# Designing a minibinder against TsaE

How can a small protein satisfy both the polar backbone of an exposed strand and the greasy side chains beside it? This site on TsaE, a tRNA threonylcarbamoyladenosine biosynthesis protein from Eubacteriales, presents both, bordered by charged residues.

Target sequence: MPKEIIKIKTHSEKETFELGRKFSQDLQAGDTISLEGDLGTGKTALTKGIAVGLGISKPITSPTFTLVNSYTGKWILNHFDVYRVNEADELLEIGWEEYFNDDTICIIEWGDRILDILPENTIHIRLERDDKETDSRIIFIERQVIKC

Starting binder, 93 residues: SEAEEREREALERLNEVLEELRRERGASFGFLFYIRILLEGVISELTADEAEEAARALFFKYGNVVYYEFDMGDTDEIRRRIREALREYRRAQ

Predicted complex (target, then binder):
Amino acid sequence: MPKEIIKIKTHSEKETFELGRKFSQDLQAGDTISLEGDLGTGKTALTKGIAVGLGISKPITSPTFTLVNSYTGKWILNHFDVYRVNEADELLEIGWEEYFNDDTICIIEWGDRILDILPENTIHIRLERDDKETDSRIIFIERQVIKC
Amino acid sequence: SEAEEREREALERLNEVLEELRRERGASFGFLFYIRILLEGVISELTADEAEEAARALFFKYGNVVYYEFDMGDTDEIRRRIREALREYRRAQ
């Protein structure tokens, strides 16, 4: 299946937040997002933007030991952080697939650690620093072109 | 204020057109997101009618592309792309 690729440059945390808010407007119920990139590349700012765009008023917090935090907005947002997961099978054994359904959005930080169990139509977002501009980020968004 | 109301109306019209393109023309996720980012970046400069025409012009020019790239901070380039798409669209009527 062909994939669409969008490469975006942002110049501040505010722009990365606004990218997330705008991105949320094109999400559909059941979508899964994998956030990929090192600490400090803007995953938190992007996540907060998406949450605001979905109408979530509660502060977004890292799921430190709970694995997942859930929020109610336009749809239910299930926010995962899988950084501490050693093997994808650990998630399967706790039944994590029950969080993926037709009325939710799932955001998975560090999703590139578990690529083999992500849905095929997952939207992959990779964030990178720009070596020449400290506050700038290079953001790649990739998804399969879905035929209707 | 009047400016805030004009911007709200332009955003509403943009959203209506993007949903039409998704549902009726089969526009892809990537394209819709690309158009949204471009036009929301300059939405305060557009009336509702201008936002609609710009969205349709961008669809005319980029609707079959699978790779998109842009710089969110380069509003002059965004305006240039919009003007170019409008020119091409109007010529093709």

The binder pairs a strand with target residues I5 to K9 and lays its second helix against target L19, K22 and F23. Every structure and binding outcome here is computed, and none is measured. Each step tests a mutation against the parent sequence, meaning the best design so far, and only improvements are carried forward.

## Step 1: Y67I

Binder Y67, on the pairing strand, rests against target I5. Is Y67I worth making?

Probably not; binding is predicted to fall. Isoleucine hardly reaches I5, which suggests that the longer tyrosine covers it better.

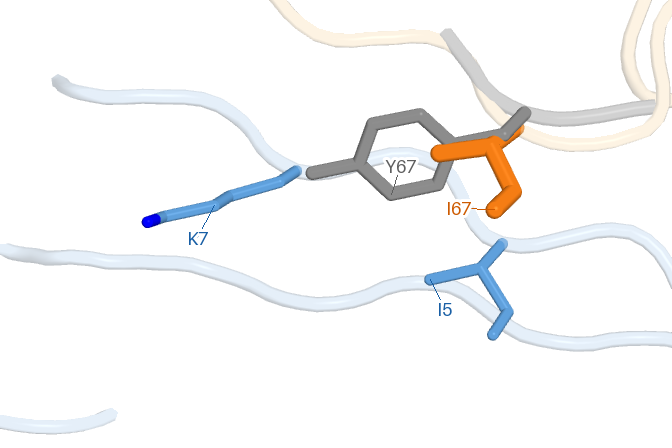
Y67I near target I5 and K7, with the old side chain gray, the new one orange and target residues blue. In every panel, a dashed line is a polar contact in that particular model; the description keeps to bonds found in a majority of the models.

## Step 2: F70Y

Binder F70 contacts target I8 and forms backbone hydrogen bonds with K7 and K9. Would F70Y help or hurt?

It is predicted to hurt. Those contacts persist, although binder F29 leaves target I123. The added hydroxyl may suit this greasy spot poorly.

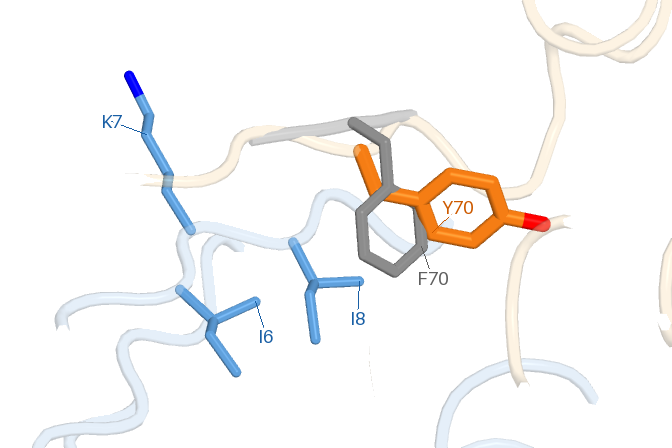
F70Y beside target I6, K7 and I8.

## Step 3: D71H

At the strand's end, binder D71 touches target K9 and hydrogen-bonds to H11. Is binding preserved, improved or reduced following D71H?

Sharply reduced, by prediction. The variant cannot be placed reliably on the target, so its contacts are unknown. The bulkier ring may crowd this end.

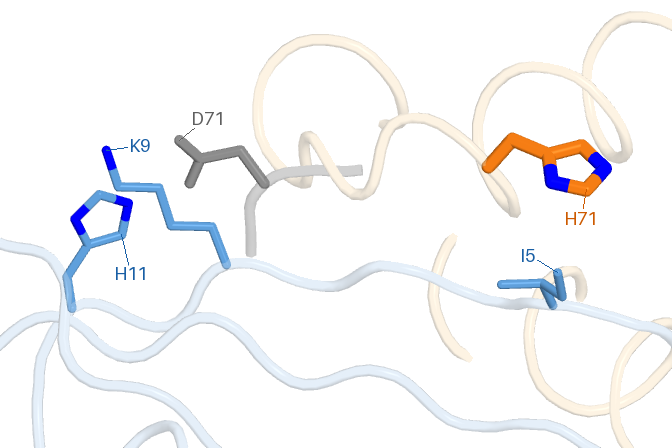
D71H laid onto the parent's pose, with target I5, K9 and H11.

## Step 4: Y68I

Binder Y68 lies against target I6 and pairs with the backbone of I5 and K7. Does Y68I make a stronger binder or a weaker one?

A weaker one is predicted. The pairing survives, but both this residue and binder F33 lose touch with I6, suggesting that the ring supports local packing.

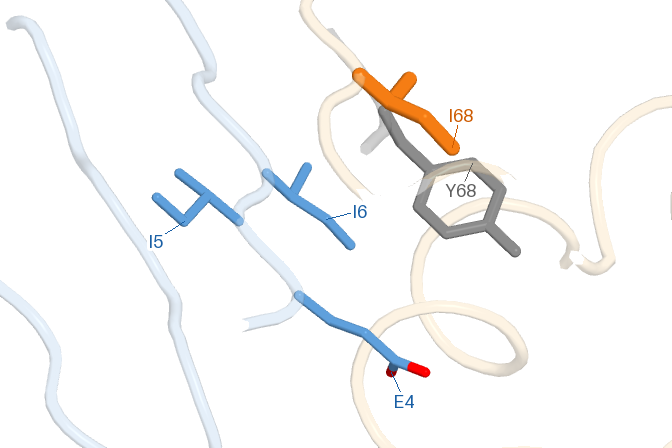
Y68I beside target E4, I5 and I6.

## Step 5: F31V

In the second helix, binder F31 hydrogen-bonds to target E4 through its backbone. Is F31V worthwhile?

Probably, yes. A gain in binding is predicted, and F31V enters the parent sequence. Valine only grazes E4, so the contacts do not explain the gain.

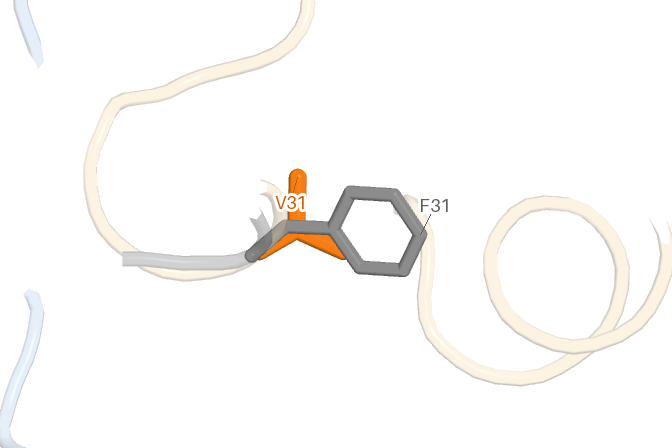
F31V, with no target residue close enough to draw.

## Step 6: F29L

Binder F29 begins that helix, nestled against target F23, D26 and I123. Would F29L help or hurt the interaction?

Neither, really; predicted binding is similar, and F29 stays. Leucine shifts to target R143 and I146, bonding to the latter's backbone, which perhaps offsets the lost packing.

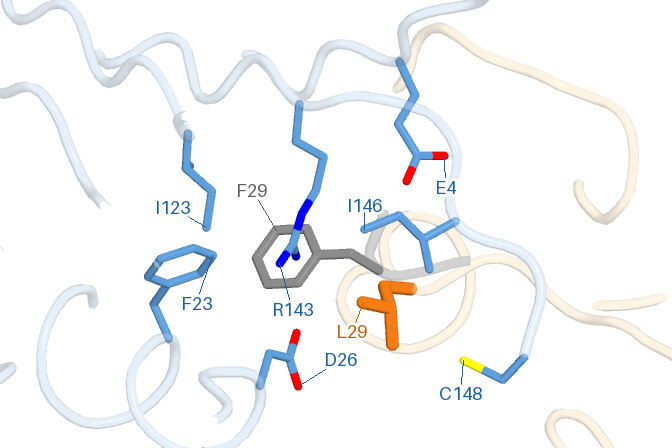
F29L among target F23, D26, I123, R143 and I146.

## Step 7: R36Y

On the same helix, binder R36 touches target Q25 and forms a salt bridge with D26. Does R36Y preserve, improve or reduce binding?

It reduces predicted binding. Tyrosine contacts target K22 and Q25 but cannot complement the charge of D26. That loss probably matters, despite a new salt bridge from binder E40 to K22.

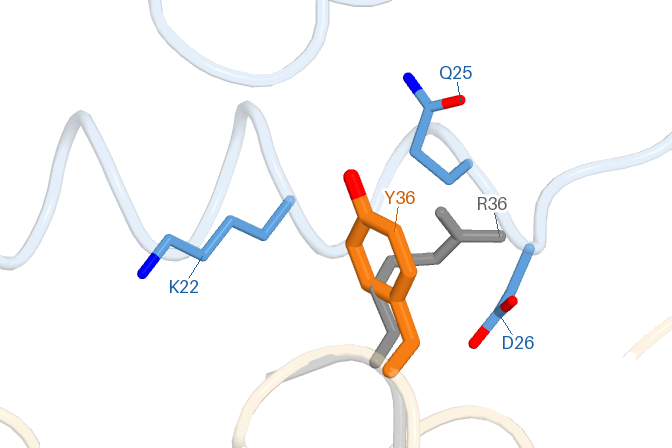
R36Y facing target K22, Q25 and D26.

## Step 8: G30Q

Binder G30 offers target E4 a backbone hydrogen bond. Which better describes G30Q, a stronger binder than the parent sequence or a weaker one?

A weaker one, as modelled. Glutamine reaches target E4, I6 and R143 and hydrogen-bonds to the backbones of E4 and R143. Accommodating it may cost more than these contacts repay.

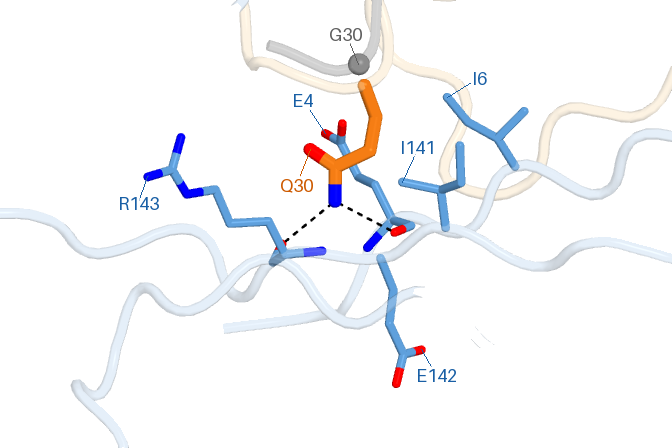
G30Q among target E4, I6, I141, E142 and R143.

## Step 9: V65L

Binder V65 sits in a loop, just brushing target E4. Is V65L worth it?

Not for binding; little change is expected, and V65 stays. Leucine likewise only skims E4, consistent with a peripheral position.

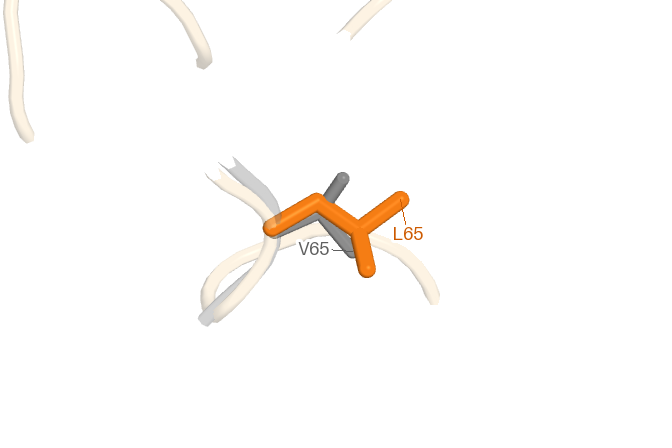
V65L, with no target residue near enough to show.

## Step 10: F70W

Binder F70 lies on target I8, its backbone paired with K7 and K9. Would F70W help or hurt?

Hurt, according to the prediction. Tryptophan keeps the same partners, so lost contacts are not the explanation. As with tyrosine, extra bulk may be unwelcome.

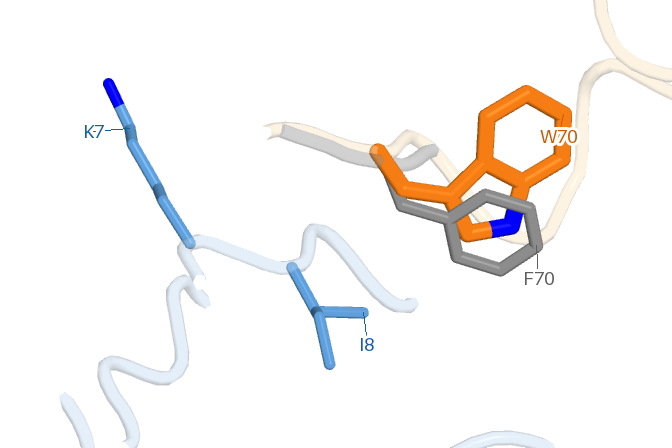
F70W beside target K7 and I8.

## Step 11: D71T

Binder D71 contacts target K9 and shares a hydrogen bond with H11. Is binding preserved, improved or reduced following D71T?

It is predicted to be preserved, and D71 stays. Threonine keeps K9 but gives up H11. That bond therefore seems dispensable, and histidine's penalty more likely reflects its size or shape.

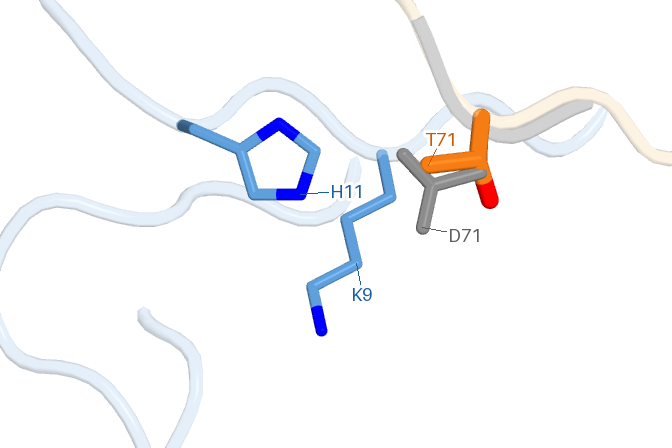
D71T near target K9 and H11.

## Step 12: V31L

Binder V31 makes only glancing contact with target E4. Is the V31L variant a stronger binder or a weaker one?

Neither; its computed binding is about equal, so V31 stays. Leucine shows the backbone bond to E4 that phenylalanine also makes, so that bond seems not to decide the ranking.

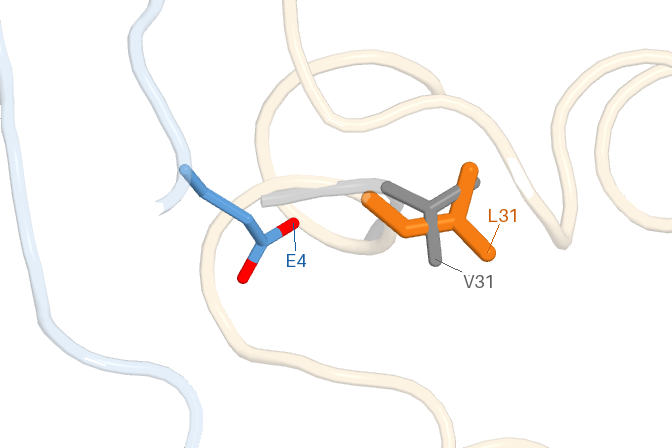
V31L near target E4.

## Step 13: V66Q

Just before the strand, binder V66 pairs with the backbone of target I5. Is V66Q worth making?

Not for binding, which is expected to hold steady; V66 stays. Glutamine keeps the same bond, presumably because it involves only main-chain atoms.

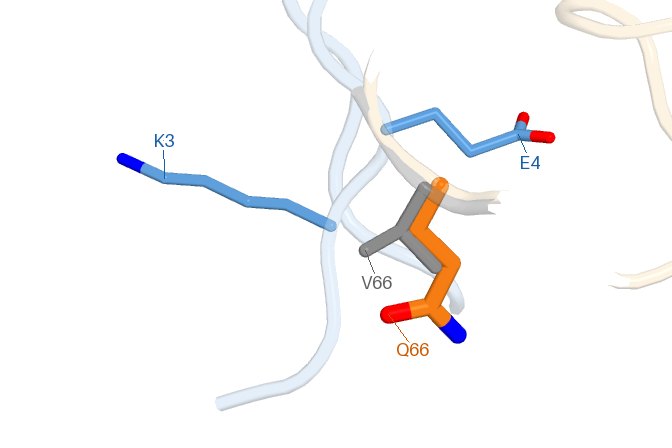
V66Q near target K3 and E4.

## Step 14: F33L

From the second helix, binder F33 reaches target I6, L19, K22, F23 and I141. Would F33L help or hurt?

It is predicted to help, and F33L joins the parent sequence. Leucine keeps only I6 and F23, while binder I37 meets target L19 and binder E69 forms a salt bridge with target K7. A smaller side chain may let its neighbours settle better.

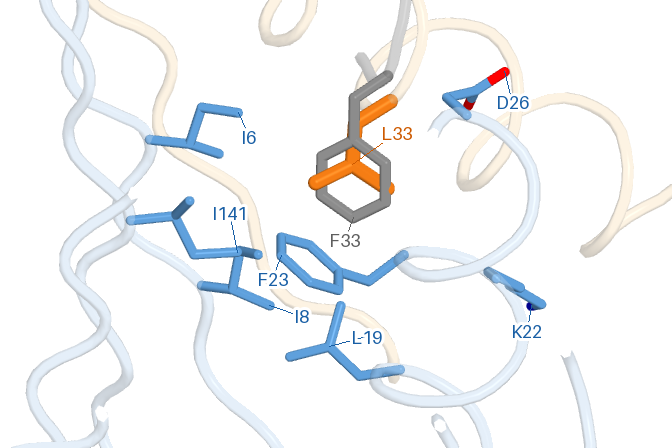
F33L among target I6, L19, K22, F23 and I141.

## Step 15: F70V

Binder F70 still covers target I8, between backbone bonds to K7 and K9. Does F70V preserve, improve or reduce binding?

It improves predicted binding and is carried forward. Valine retains those contacts and binder L33 gains target K22, although the salt bridge from binder E69 disappears. Compact, beta-branched valine favors strands, which may explain its advantage over the aromatics.

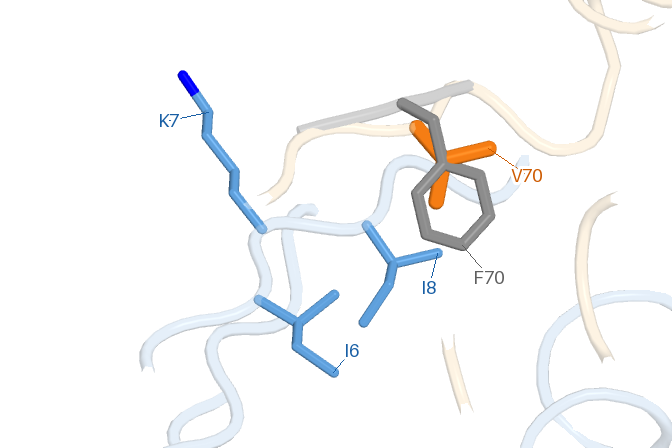
F70V beside target I6, K7 and I8.

## Step 16: L33Y

Binder L33 touches target I6, K22 and F23. Does L33Y give a stronger binder than the parent sequence, or a weaker one?

A weaker one is predicted, so L33 stays. Tyrosine adds target L19 and I141, with a hydrogen bond to the L19 backbone. Like phenylalanine, it touches more yet ranks below leucine, suggesting that a ring fits less comfortably.

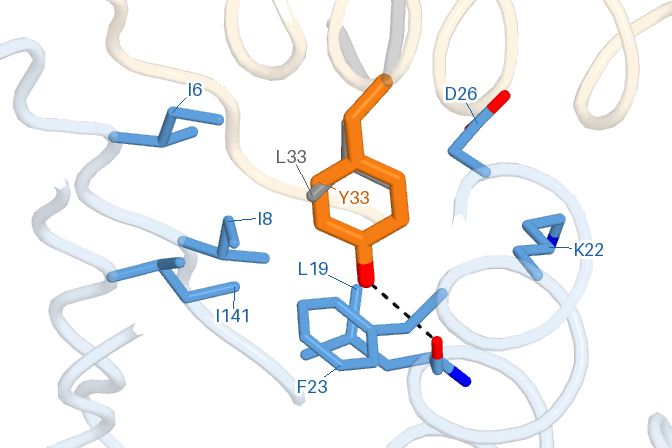
L33Y among target I6, L19, K22, F23 and I141.

## The resulting design

The best design combines F31V, F33L and F70V, and its predicted binding is far better than that of the start.

Final sequence: SEAEEREREALERLNEVLEELRRERGASFGVLLYIRILLEGVISELTADEAEEAARALFFKYGNVVYYEVDMGDTDEIRRRIREALREYRRAQ

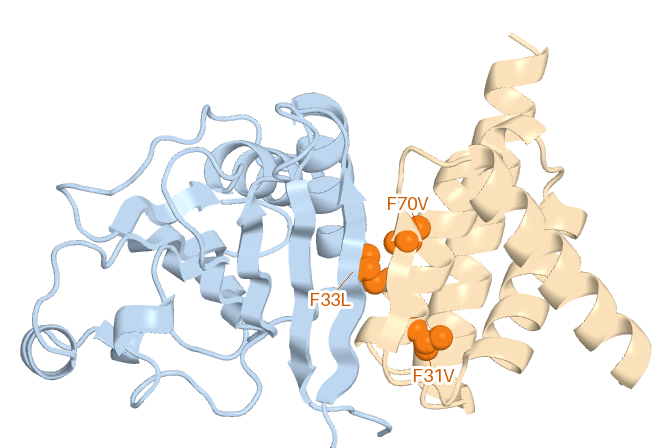
The final complex, with the target pale blue, the binder pale orange and the F31V, F33L and F70V side chains as orange spheres.

## What this target wants from a binder

The predictions favor backbone pairing from binder positions 66, 68, 70 and 72 to target I5, K7 and K9. Along that strand, they prefer tyrosine to isoleucine at 67 and 68, over target I5 and I6, but compact valine at 70, over I8.

On the binder's helix, they favor glycine at 30, valine or leucine at 31, leucine at 33 against target I6 and F23, and arginine at 36 opposite target D26. Binder position 29 accepts phenylalanine or leucine, 71 accepts aspartate or threonine, and 65 and 66 tolerate the mutations tried.

They disfavor aromatic rings at binder positions 31, 33, 36 and 70, glutamine at 30, and especially histidine at 71. At this site, extra contacts alone are a poor guide to predicted binding.